# Recognizing a helical face of a GAF domain

The chemical problem at this site was to cover exposed nonpolar side chains while accommodating the acids and histidines scattered among them. Burying a nonpolar surface is generally favorable, whereas a polar group stripped of water needs a new partner. The target was a GAF domain-containing protein from Celerinatantimonas, and the binder was a 93-residue miniprotein.

Target sequence: MMDWNNWLNDGCQALGMQSGIVTVCCGRHLTVVHHADRCDLVVSGDSYDRSNTFCNQVMVERNCVTYNAPAGFREQFRLGNIEIATSIQAYIGFPLIVRDAVFGTLSFSSTERKSEGFSAHDLFLVEMMAGDYVHYNLSPDQADL

Starting binder: MDDIRVRRASEENREFFLSLLREVARRRGRDDLLDRVSRFAFNRRSNSFAFLLDLMTVDELAELIRRAGENYGDSPSVYFYLRLRLKRRLKQR

A model of the two together, with the target as the first chain:
Amino acid sequence: MMDWNNWLNDGCQALGMQSGIVTVCCGRHLTVVHHADRCDLVVSGDSYDRSNTFCNQVMVERNCVTYNAPAGFREQFRLGNIEIATSIQAYIGFPLIVRDAVFGTLSFSSTERKSEGFSAHDLFLVEMMAGDYVHYNLSPDQADL
Amino acid sequence: MDDIRVRRASEENREFFLSLLREVARRRGRDDLLDRVSRFAFNRRSNSFAFLLDLMTVDELAELIRRAGENYGDSPSVYFYLRLRLKRRLKQR
């Protein structure tokens, strides 16, 4: 049995990110179905409105989305304690697509900017992880090559 | 923005991965795997290597990881991804 929360934690370590989630889209909401979160801000079962989120941008664009705050930016946008997910300073996400339908997102986020930014290697890794998730959980025709 | 360079680097990661797969398959006499890698490389509609990797034994995966590690500077992402794959495979045993 695959432990997808542990898989997300491994992704966090490889990417140098604090939190990893898989979300599934249901209408206007995104539901967190798996999580790895060192800040205890997001747990599986959480649901949020997709509007004006990076995850929505991922699904609409059907492509990788990255965000890295400019140096010094986070000090202008501190919202009190660090437990609030709205203080995201770095984000990388990839859509979960099955037969041209977007089912949700795989994404990683951090309250700290990435000092070196996101590399092409980071994008490739997230894409491969998203492909794995789709293959094992969302594709009934996985053997047909 | 650097979209063109990122896209080009992403293609290089894919080609590097395919070259490693071919090399291991050739050395192991896996003509069946070579044929599938060639079909996968030609079909640009697939975005997952999982199906190809599931056809490989643990020993073949370990060799693939060793080769990726020997060329770590060329593509760290391929190395990390393959380590994640092996870790999952061993848990299933």
């Amino acid at each position: 049995m695959m432990d997808w929360n542990n898989w997300l934690n491994d992704g966090c370590q490889a990417l140098g990110m604090q939190s990893g989630i898989v979300t599934v889209c249901c209408g206007r909401h995104l539901t967190v179905v798996h999580h790895a979160d060192r800040c205890d801000l997001v747990v599986s079962g959480d649901s949020y409105d997709r509007s004006n989120t990076f995850c929505n941008q991922v699904m609409v664009e059907r492509n990788c989305v990255t965000y890295n705050a400019p140096a010094g930016f986070r000090e202008q946008f501190r919202l009190g304690n660090i437990e609030i997910a709205t203080s995201i300073q770095a984000y990388i996400g990839f859509p979960l697509i099955v037969r041209d339908a977007v089912f949700g997102t795989l994404s990683f986020s951090s309250t700290e900017r990435k000092s070196e930014g996101f590399s092409a290697h980071d994008l490739f890794l997230v894409e491969m992880m998203a492909g794995d998730y789709v293959h094992y959980n969302l594709s009934p025709d996985q053997a047909d090559l | 923005m650097d979209d063109i360079r990122v896209r080009r680097a992403s293609e290089e990661n894919r080609e590097f991965f395919l070259s490693l797969l071919r090399e291991v398959a050739r050395r192991r006499g896996r003509d069946d795997l070579l044929d599938r890698v060639s079909r996968f490389a030609f079909n640009r509609r697939s975005n997952s290597f999982a199906f190809l990797l599931d056809l490989m034994t643990v020993d073949e995966l370990a060799e693939l990881i060793r080769r990726a590690g020997e060329n770590y500077g060329d593509s760290p992402s391929v190395y990390f991804y393959l380590r994640l794959r092996l870790k999952r495979r061993l848990k299933q045993r």

All structures and binding outcomes described here were computed, and none was measured.

In the starting model, the binder's helix 5 ran along the target helix bearing H121, F124, M128, D132 and Y136. Binder helices 1 and 3 contributed further contacts, and V6 of the N-terminal strand rested on target L123. Each variant was made from the best design so far and compared with it.

## The rim and the ends of helix 5

Given N47Q, the model expected unaltered binding, and the starting design was retained. In a binder loop, N47 had only grazed target E127, M128 and G131. The longer glutamine reached target F94 instead, a contact that brought no evident benefit.

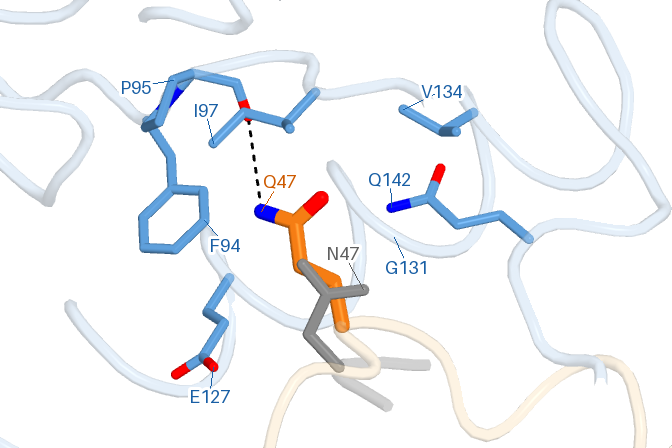
N47Q near target F94, E127 and G131, with the old side chain in gray, the new one in orange and target residues in blue. The close-ups each come from a single predicted structure, whose polar contacts are dashed; the discussion ignores those that don't recur across predictions.

The R88K variant's predicted affinity stayed level with the start, and the substitution was dropped. Late in helix 5, arginine and lysine both lay against target M2, suggesting that the guanidinium group offered nothing special there.

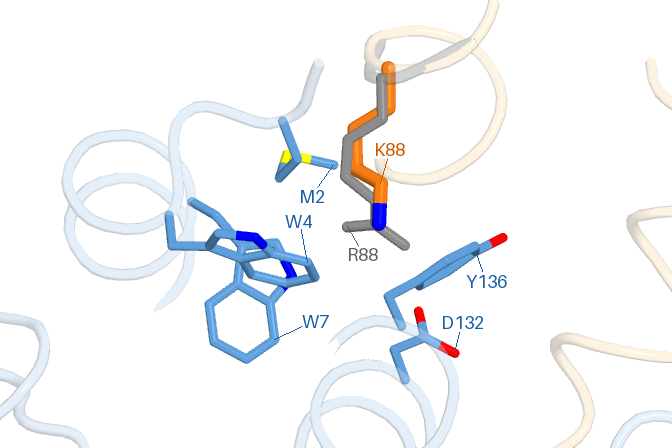
R88K with target M2, W7 and Y136.

The double variant F49Y and S77A looked like a wash in the prediction and was not kept. In helix 3, tyrosine covered target M128 as phenylalanine had. In helix 5, alanine remained against target H121 and F124 but lacked serine's hydrogen bond to H121. Elsewhere, binder F40 met target L145 while binder F51 left A143. The hydrogen bond seemed dispensable, although opposing effects could have cancelled.

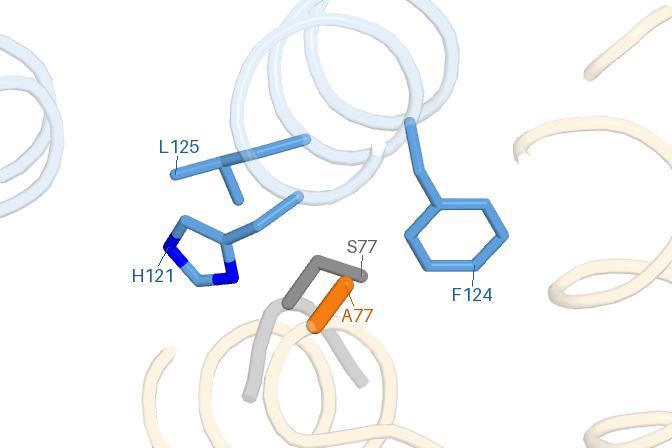
S77A with target H121, F124 and L125.

When S77G and R88H were applied together, binding was predicted to strengthen, and this became the best design so far. Glycine gave up the hydrogen bond to target H121 and only brushed H121, F124 and L125. Histidine took over arginine's contact with target M2, and binder F51 lost A143. These contacts did not explain the gain, and neither substitution could be credited separately.

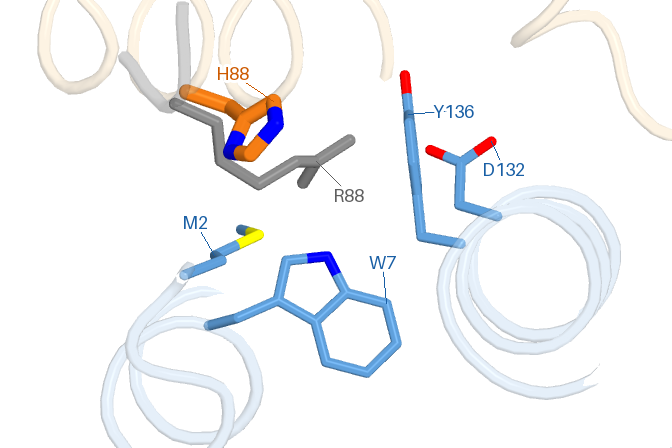
R88H with target M2, W7 and Y136.

## The middle of the helical face

Given A50L and L84Y, the model expected greatly diminished binding, and the pair was discarded. A50 in helix 3 had sat against target H135 and Y136, and L84 in helix 5 against D10 and M129. The variant could not be placed reliably on the target, so its contacts were unknown. Both side chains had grown, making crowding plausible, but either or both could have been responsible.

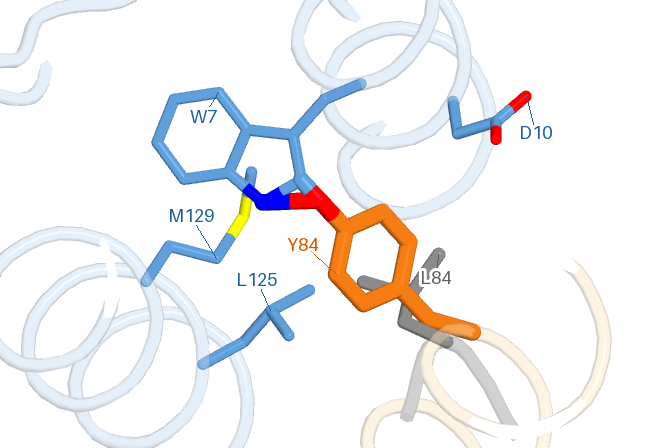
L84Y with target W7, D10, L125 and M129.

The Y81F variant's predicted affinity rose above that of the best design so far, and the substitution was carried forward. Y81, in the middle of helix 5, had lain against target M128 and D132 and formed a hydrogen bond to D132. Phenylalanine lost that bond but added contacts with L125 and M129. A wholly nonpolar ring probably settled better among these leucine and methionine side chains. Binder F51 and D54 also gained contacts with target H135, while V6 and S48 lost theirs with L123 and G131.

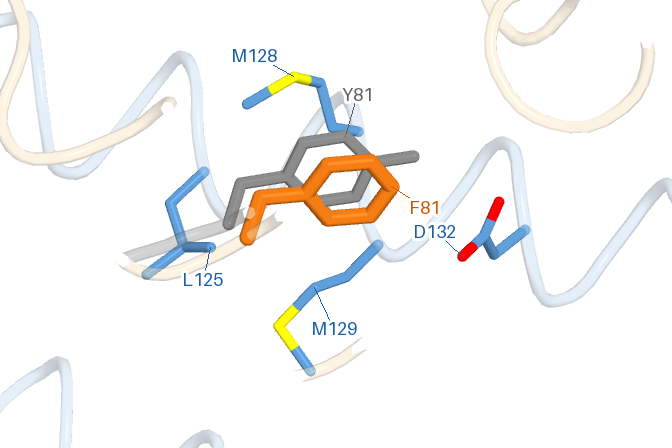
Y81F with target L125, M128, M129 and D132.

L84M appeared to make no difference to modelled binding, so leucine stayed. Methionine kept leucine's contacts with target W7, D10 and M129 and added G11. Binder V6 and S48 regained their contacts, while F51 lost target Q142. Either aliphatic side chain apparently filled this space adequately.

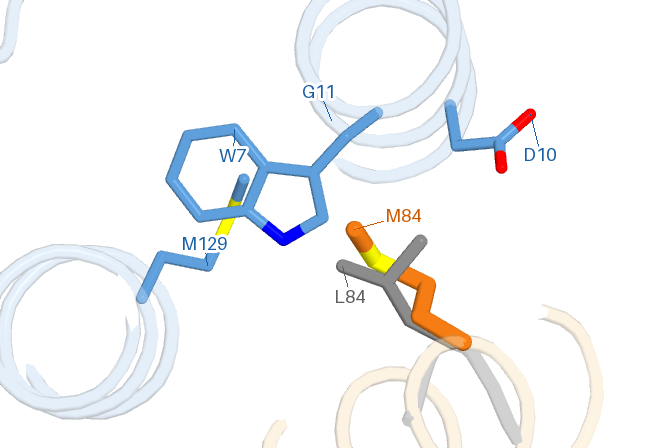
L84M with target W7, D10, G11 and M129.

## The N-terminal segment, helix 3 and their loops

With N13Q applied, binding was expected to strengthen, and the variant became the best design so far. In helix 1, both amides formed a hydrogen bond to target H121 and lay against F124. The difference appeared in the binder's N-terminal strand, where I4 met target F54, V6 met N63, and R5 paired its backbone with that of T66. The extra methylene may have preserved the bond to H121 while letting the strand settle against the target's sheet.

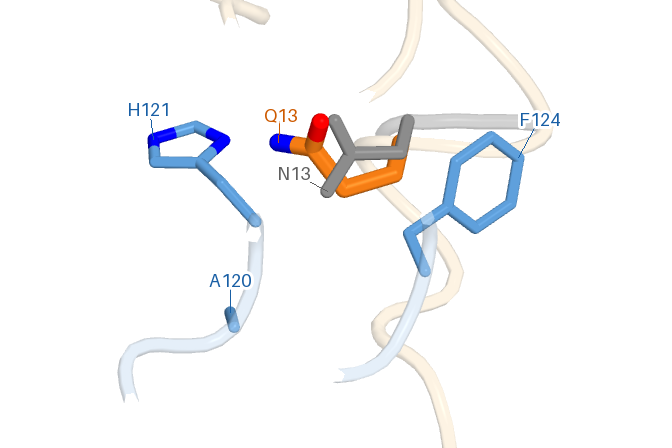
N13Q with target A120, H121 and F124.

Given A50S, the model expected much the same binding, and alanine was retained. Alanine had by then touched only target H135. Serine kept that contact and added hydrogen bonds to the side chain and backbone of D132. Binder Q13 gained contacts with target A120 and H121, while N47 lost a hydrogen bond to E127. The new bonds may only have repaid the cost of removing water from the hydroxyl.

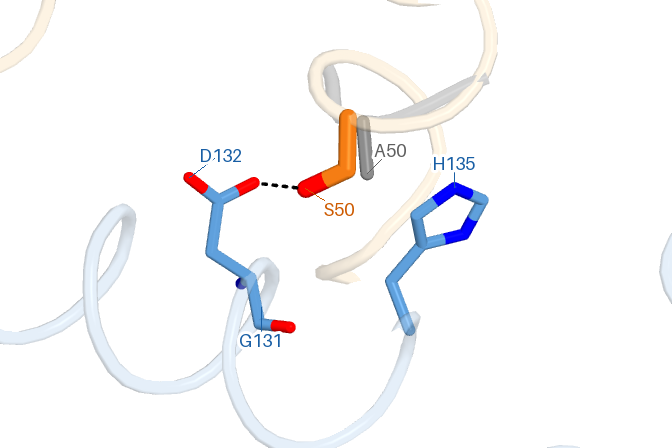
A50S with target G131, D132 and H135.

The A50L variant's predicted affinity sank below that of the best design so far, and it was set aside. Leucine lay against target G131 and D132 in place of H135. Three other interactions disappeared: binder N47 with target E127, D54 with Y136, and F81 with M129. Since alanine and serine were both tolerated, leucine's bulk probably disturbed the fit. It may also have contributed to the larger loss seen when it was paired with L84Y.

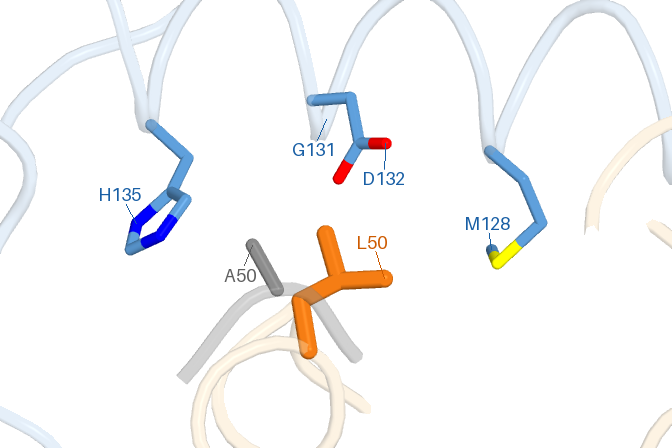
A50L with target M128, G131, D132 and H135.

S46A looked neutral in the prediction and was not adopted. Neither serine nor alanine at this loop position touched the target consistently. Neighboring N47 lost its hydrogen bond to target E127 without evident cost, suggesting that this bond contributed little.

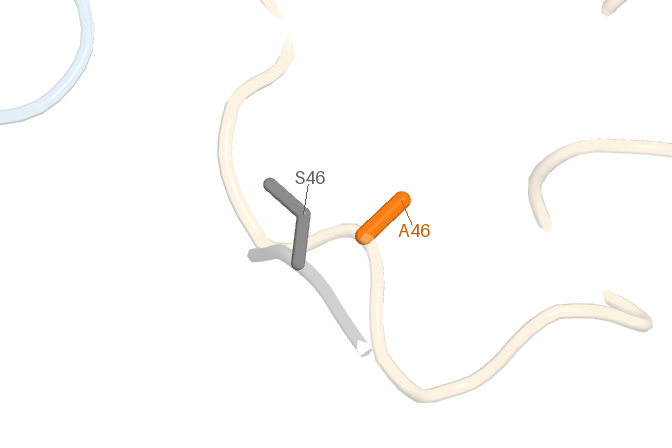
S46A, with no target residue close enough to be drawn.

When S10V was applied, binding was predicted to weaken, so serine stayed. In the loop between the binder's strand and helix 1, S10 had made no lasting contact, whereas valine packed against target A120 and L123. However, binder I4, R5 and V6 lost their interactions with target F54, T66 and N63. The branched side chain probably gained its local contacts by pulling the strand out of position.

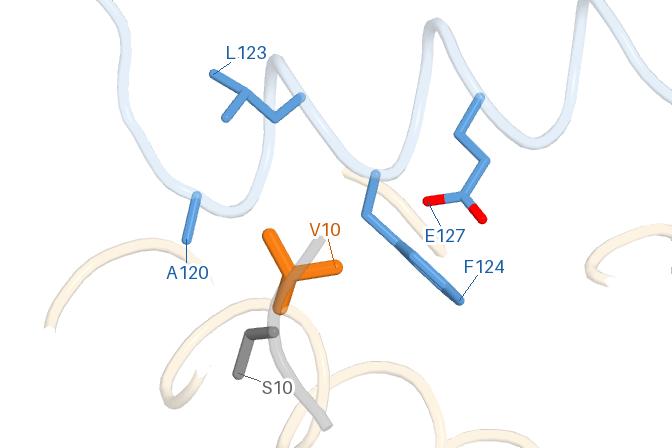
S10V with target A120, L123, F124 and E127.

## The flanking side chains

Given F51Y, the model expected no appreciable change in binding, and phenylalanine was kept. This helix 3 ring had touched target H135 and the C-terminal residues Q142 and L145. Tyrosine kept H135 and exchanged the other two for A143. The target's tail seemed adaptable enough to accept either ring.

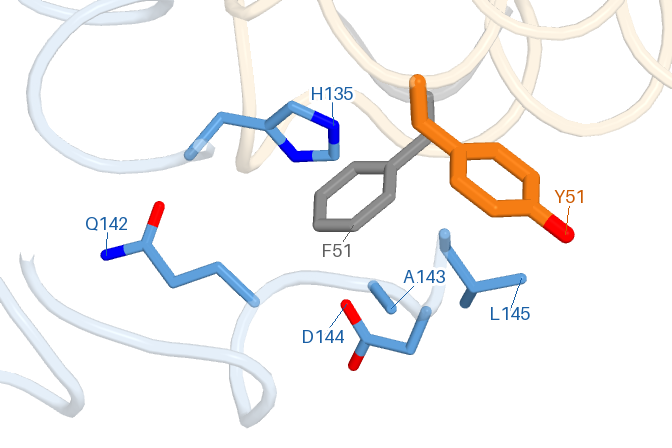
F51Y with target H135, Q142, A143 and L145.

The D74M variant's computed affinity stayed level with the best design so far, which was left unchanged. From helix 4, aspartate and methionine alike only skimmed target H121, although binder A9 gained a contact with F124. The position was probably too peripheral for a nonpolar side chain to bury much surface.

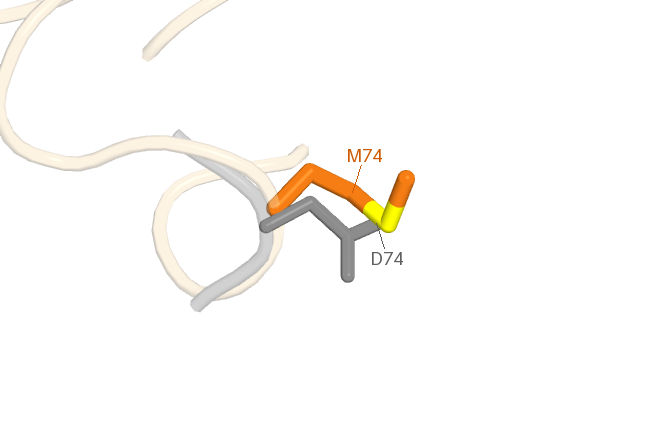
D74M, with no target residue near enough to be shown.

F17N looked like a large step backward in predicted binding and was rejected. In helix 1, F17 had packed against target F124. Asparagine still touched that ring, but binder V78 lost its own contact with F124, and R85 lost its hydrogen bond to target Y136. A new contact between binder N43 and target L145 did not compensate. A small polar amide was probably a poor replacement in this nonpolar cluster, and it may also have loosened the packing of the binder's own helices.

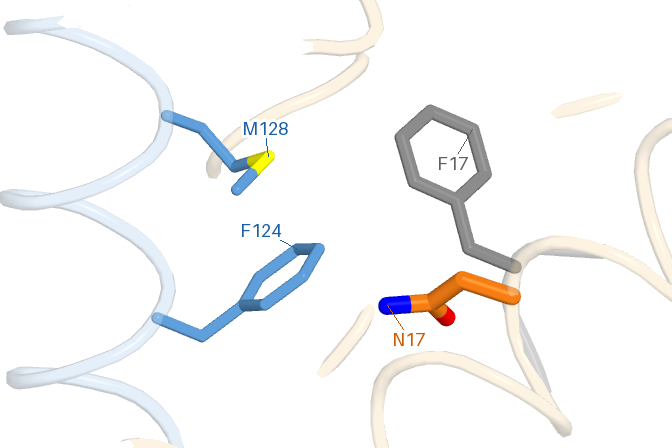
F17N with target F124 and M128.

With F80V applied, binding was expected to persist unchanged, and the substitution was not retained. In helix 5, phenylalanine had touched target A14 and L125, while valine reached only L125. Binder Q13 gained contacts with target A120 and H121, and D54 with Y136. A smaller nonpolar group apparently sufficed here, perhaps helped by those adjustments.

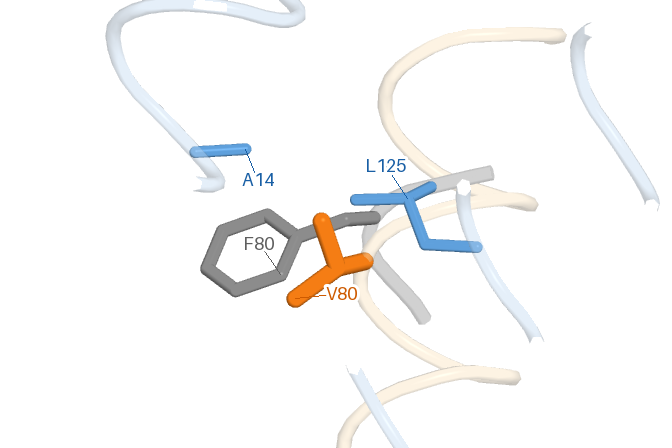
F80V with target A14 and L125.

## What the target wants from a binder

The best design overall carried N13Q, S77G, Y81F and R88H. It was predicted to bind far better than the start, with a confidently modelled interface.

Final binder: MDDIRVRRASEEQREFFLSLLREVARRRGRDDLLDRVSRFAFNRRSNSFAFLLDLMTVDELAELIRRAGENYGDSPGVYFFLRLRLKHRLKQR

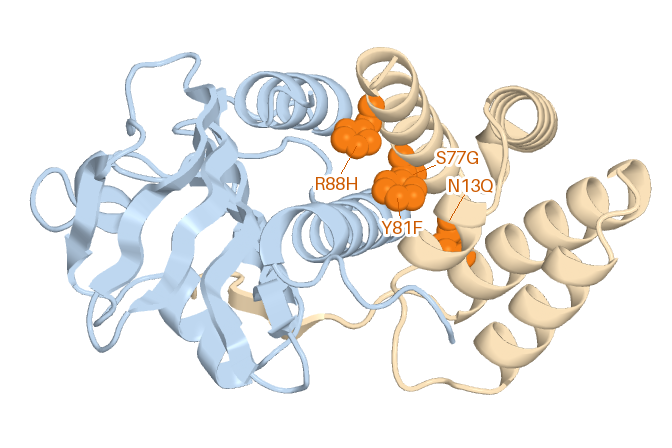
The whole final complex, with the target in pale blue, the binder in pale orange and the side chains that differ from the start as orange spheres.

The predictions favored a nonpolar center: phenylalanine at binder position 17 against target F124, phenylalanine over tyrosine at 81 against M128 and M129, and leucine or methionine at 84. Position 50 suited a small side chain, alanine or serine. Glycine at 77 and histidine at 88 were favored as a pair, while positions 46, 47, 51, 74 and 80 tolerated the replacements tried.

At the edge, the predictions favored glutamine at 13 and serine over valine at 10, both accompanied by pairing of the binder's strand with the target's sheet. In the final model, binder R5 and R7 made backbone hydrogen bonds to target T66 and C64. Binder R85 and K87 formed salt bridges with target D132 and D10, and binder D54 formed hydrogen bonds to H135 and Y136, although none of these binder residues was varied.

The changes to avoid were a small polar residue at 17, bulk at 50 (especially together with tyrosine at 84), and a local contact gained at the expense of the strand. An added hydrogen bond or contact did not by itself improve predicted binding, and the fit of the surrounding interface appeared to matter more.